Substitutions in a nanobody modeled against ElfD

The target was the putative fimbrial chaperone ElfD: MRLLPIMFLLAAFSSYSEAKAGGVGLSVTRMVYLSSVNQASLSLRNTNKSDPFLIQSWIENEQGERSNDFVITPPLFVLKPSSENALKVIFSGKPKYKDRETLYWLTAKAIPQTTEDTHKSVLHFASASRIKLIYRPAELSAQADKAWKLITGELHYNRLILKNPTPYYITLIELNVDGKTVKPRMLAPKSETELEGEFPLAKQFSYRTINDYGAWTAEVTQQLKSY

The starting nanobody, numbered sequentially along its chain: QVQLVESGGGLVQAGGSLRLSCAASGFTYTPVAAAWYRQAPGKEREWVAAILVVFGTTKYADSVKGRFTISRDNAKNTVYLQMNSLKPEDTAVYYCYVESMDEYWGQGTQVTVSA

All structures here were computed, so every effect on binding is a prediction rather than a measurement.

1. Against the running best, still the starting design, Y29T with T30D likely lost heavily on binding. In CDR1, Tyr29 had packed against the target's Ala128 and Arg130 and hydrogen-bonded to Arg130, while Thr30 bonded to the Ala128 backbone. The variant could not be placed reliably. Losing the ring's reach or adding a charge beside that strand may have been responsible.

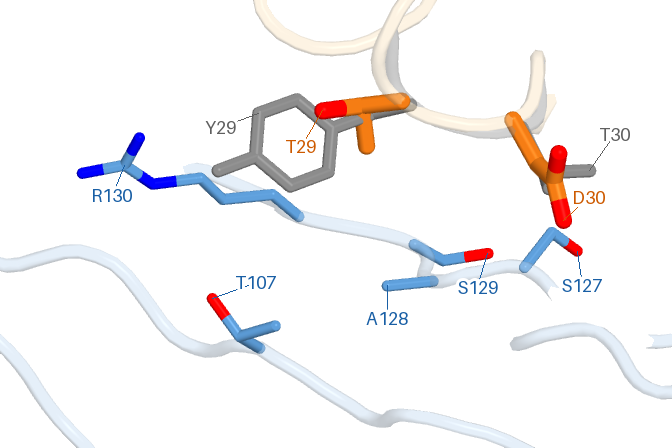
Y29T and T30D overlaid on the earlier pose near target Ala128 and Arg130, with old side chains gray, new ones orange and target residues blue. These views use one predicted model apiece and draw its polar contacts as dashes; only those that persist from model to model count as bonds in the text.

2. The predicted grip of the E99F variant loosened sharply. Glu99 in CDR3 had formed a salt bridge with the target's Arg30 and a hydrogen bond with its Thr29. No dependable pose emerged, probably because phenylalanine can supply neither bond and brings bulk to a polar site.

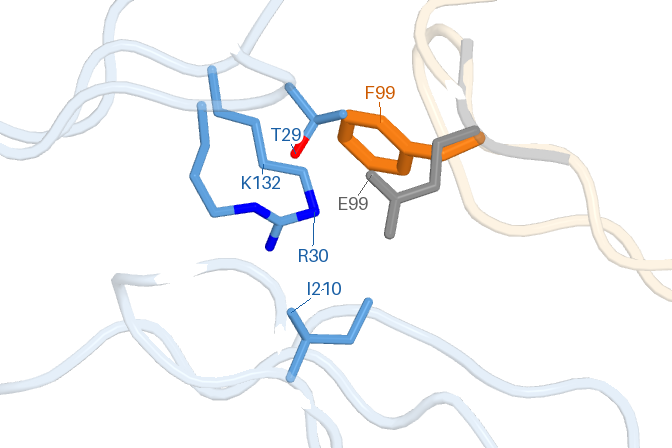
E99F overlaid on the earlier pose near target Thr29 and Arg30.

3. Relative to the running best, T30V with L52N seemed to disfavor complex formation. Val30 kept the backbone-to-backbone bond with target Ala128 and packed on Ser129, but lacked threonine's hydroxyl bond. In CDR2, Asn52 traded leucine's packing on target Ser27 for a hydrogen bond to the Leu26 backbone. The binder's Phe55 and Glu103 also lost some packing, and the cost could not be assigned to either substitution.

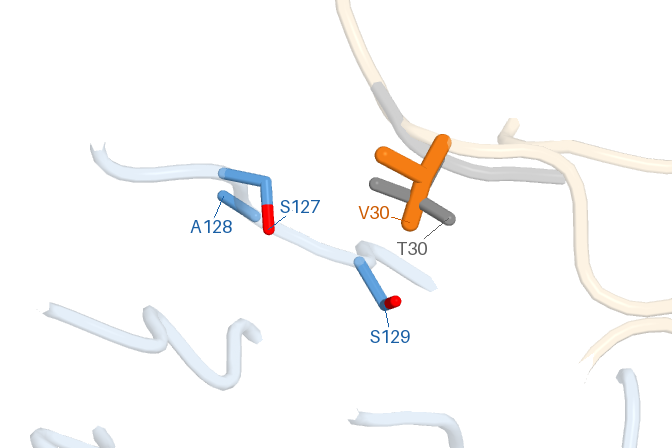
T30V beside target Ser127, Ala128 and Ser129.

4. Y29R with G56T brought a large loss in predicted affinity. Gly56 in CDR2 had made no lasting contact, whereas Tyr29 had rested against the target's Arg130. The new pose was uncertain. An arginine there might be repelled by Arg130, although replacing a flexible glycine could also have strained the loop.

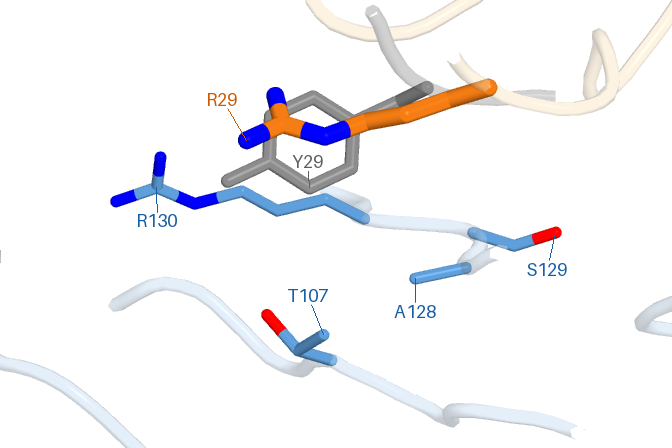
Y29R overlaid on the earlier pose near target Ala128 and Arg130.

5. Following L52N and E103D, the modeled complex showed badly impaired binding. Glu103 in CDR3 had formed salt bridges to the target's Arg30 and Lys132 while packing on Thr171, Ile173 and Ile210. Aspartate keeps the charge but may be too short to reach. With no trustworthy pose, and Leu52 replaced too, that remained a conjecture.

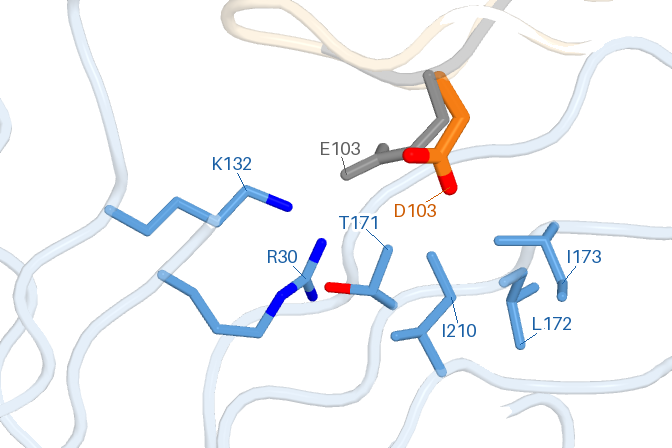
E103D overlaid on the earlier pose near target Arg30, Lys132 and Ile210.

6. Against the running best, V32I with F55L likely won on binding, and both were carried forward. In CDR1, Ile32 kept valine's contact with target Thr29 and also reached Leu26. In CDR2, Leu55 still packed on the target's Gly25, Leu26, Ser27 and Arg45, but gave up Ser43, Leu44, Glu84 and a backbone hydrogen bond to Arg45. A snugger aliphatic fit around Leu26 may have outweighed those losses, though neither substitution was tested alone.

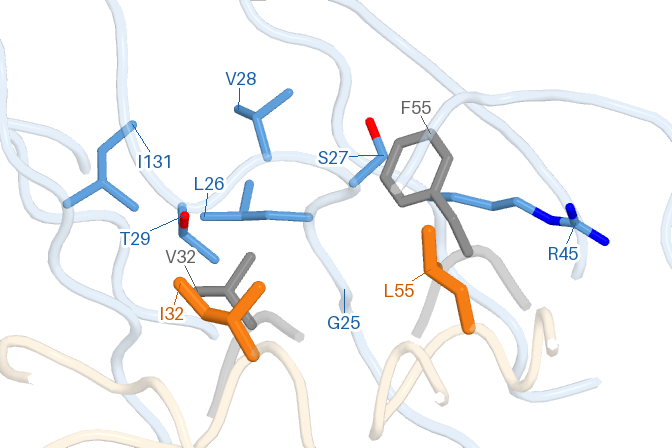
F55L and V32I beside target Gly25, Leu26, Ser27, Thr29 and Arg45.

7. The predicted grip of the L52F variant neither tightened nor loosened appreciably, so Leu52 stayed. Leucine had packed on target Phe8 and Ser27, and phenylalanine kept only Ser27 as the pose shifted. The site apparently accommodated a larger hydrophobic side chain without rewarding it.

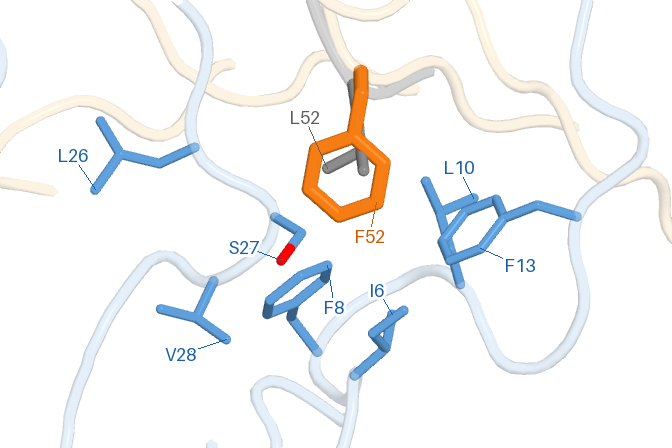
L52F near target Phe8, Leu26 and Ser27.

8. Relative to the running best, I32M with L52I seemed to strongly disfavor complex formation. Met32 extended to target Ile131, but Ile52 only grazed Leu26 and Ser27. The binder shifted, its Tyr37 losing a hydrogen bond to target Trp216 and its Leu55 leaving Leu26 and Ser27. Methionine's length or isoleucine's branching near the backbone may have unseated it.

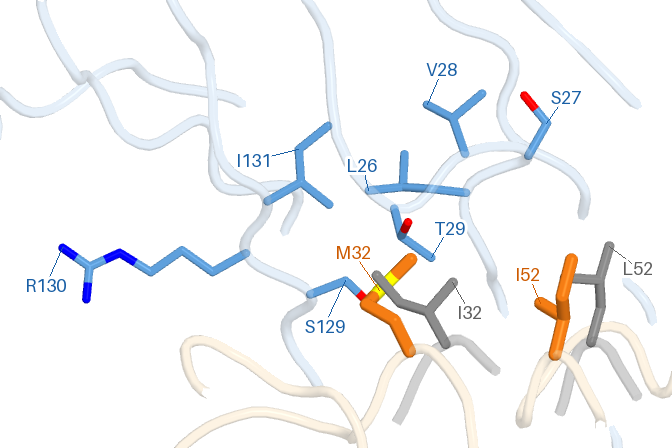
I32M and L52I near target Leu26, Ser27, Thr29 and Ile131.

9. L52N with T57S gave a steep drop in predicted affinity. Asn52 lost leucine's packing and merely brushed target Leu26. Ser57 in CDR2 skimmed target Phe13, where threonine had held no steady contact. The binder's Tyr29 also lost its bond to target Arg130, and its Leu55 left Leu26. Every variant with Asn52 had fared worse, suggesting a preference for hydrophobic bulk, although each carried a second substitution.

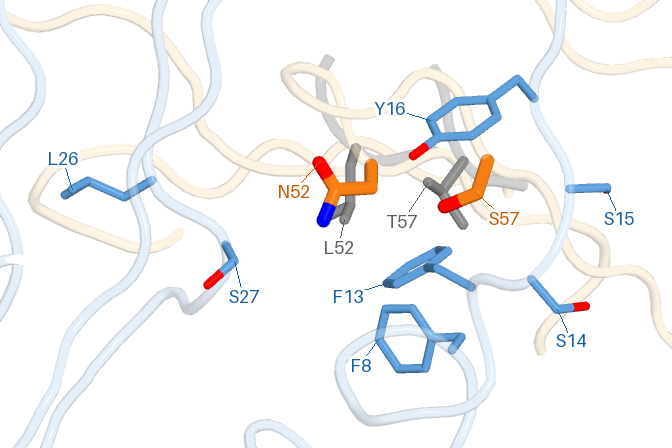
T57S and L52N near target Phe8, Phe13, Leu26 and Ser27.

10. Following M101E, the modeled complex showed improved binding, and this variant became the running best. Met101 in CDR3 had packed on the target's Trp105 and Arg130, while Glu101 kept only Arg130. No salt bridge was seen, but a negative charge near that arginine plausibly repaid the lost packing.

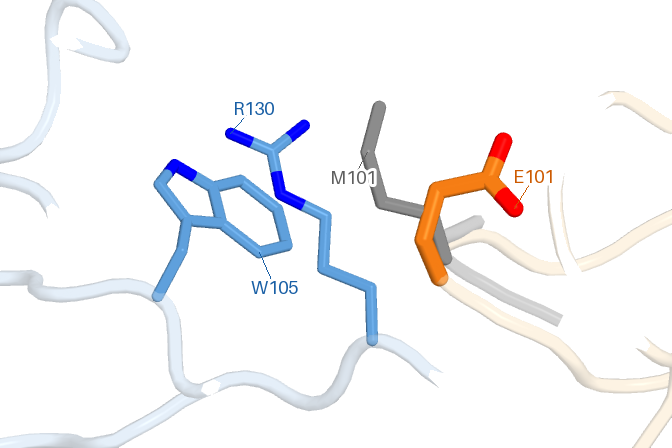
M101E beside target Trp105 and Arg130.

11. Against the running best, L52G with E103A likely lost by a wide margin. Glycine removed the side chain that had lain on target Ser27, and alanine removed the carboxylate that had bridged target Arg30 and Lys132. No convincing pose was found, and either loss could have been the cause.

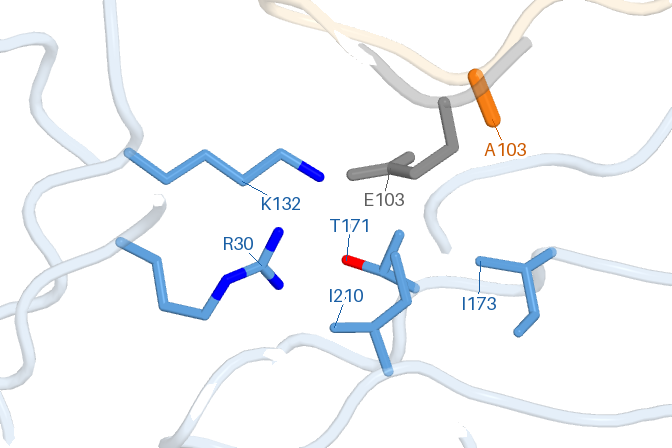
E103A beside target Arg30, Lys132, Ile173 and Ile210.

12. The predicted grip of the K59M variant loosened. Neither lysine nor methionine at this CDR2 position touched the target consistently, and the binder's framework Arg45 actually gained packing on target Glu174. The contacts did not explain the result.

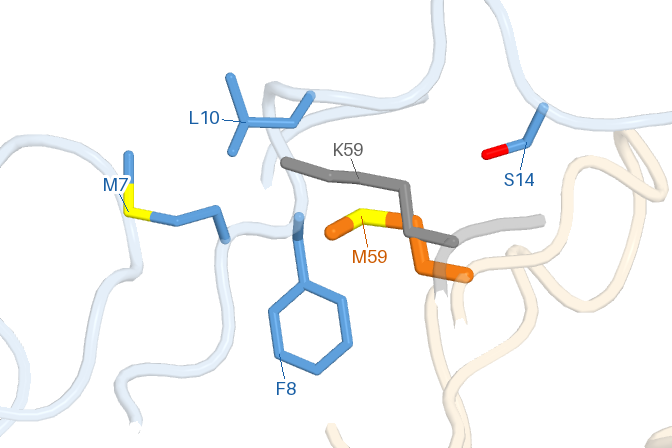
K59M with target Met7, Phe8, Leu10 and Ser14.

13. Relative to the running best, A33L with T57A seemed to favor complex formation, and both were kept. In CDR1, Ala33 had grazed target Ile6 and Thr29, and Leu33 grazed only Thr29. Ala57 lost threonine's faint contacts with the target's Ser15 and Arg45. Nothing here accounted for the gain, which might have come from how the loops were supported.

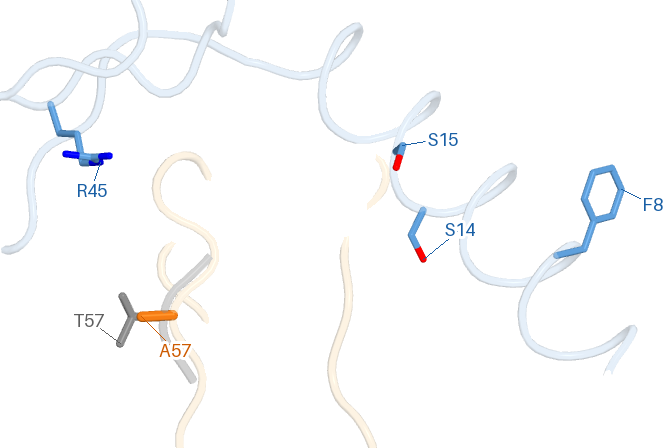
T57A with target Phe8, Ser14, Ser15 and Arg45.

14. T30L left predicted affinity about level, so Thr30 stayed. Leu30 lost the hydroxyl's bond to target Ala128 but kept the backbone-to-backbone bond and packed on Ser127 and Ala128. The new packing may have offset the lost hydrogen bond.

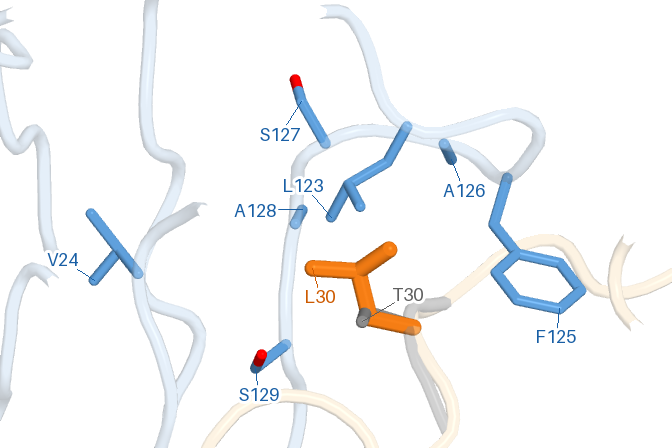
T30L beside target Ser127, Ala128 and Ser129.

15. Following Y29R and Y97W, the modeled complex showed severely impaired binding. Tyr29 had packed on and bonded to target Arg130, and Tyr97 in CDR3 had packed on target Trp216. The variant had no reliable pose. Charge repulsion at position 29 would also fit step 4, but crowding by the larger Trp97 could not be excluded.

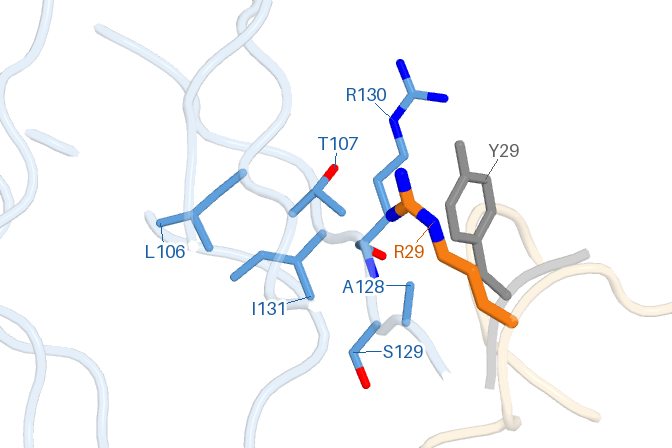
Y29R overlaid on the earlier pose near target Ala128, Ser129 and Arg130.

The best design came from step 13 and carried V32I, A33L, F55L, T57A and M101E. Its interface was modeled with confidence, and its predicted binding was far better than that of the starting design.

Final sequence: QVQLVESGGGLVQAGGSLRLSCAASGFTYTPILAAWYRQAPGKEREWVAAILVVLGATKYADSVKGRFTISRDNAKNTVYLQMNSLKPEDTAVYYCYVESEDEYWGQGTQVTVSA

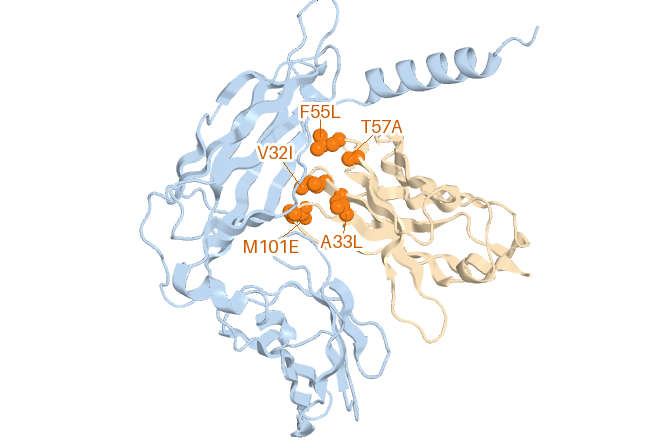
The final complex, with the target pale blue, the binder pale orange and the side chains that differ from the start as orange spheres.

For ElfD, the predictions favor an acidic CDR3, with Glu99 and Glu103 facing the target's Arg30, Glu103 also reaching Lys132, and Glu101 lying against Arg130. In CDR1 they favor tyrosine at 29, also against Arg130, and a backbone at 30 paired with target Ala128, whether it carries threonine or leucine. Along the target's loop from Gly23 to Thr29, they favor the binder's hydrophobic Ile32, Val54 and Leu55, with leucine or phenylalanine at 52. Leu33 with Ala57, and Lys59, were preferred for unclear reasons.

The rest of the modeled interface rested on the binder's Tyr37, Tyr97 and Trp105 around target Trp216, and on salt bridges from its Glu44 and Arg45 to target Arg208 and Glu174. None of these was varied alone.

The clearest change to avoid is a bulky nonpolar replacement for Glu99. The predictions also argue against replacing Tyr29, shortening Glu103, and putting asparagine, glycine or isoleucine at 52, though that evidence came only from paired substitutions.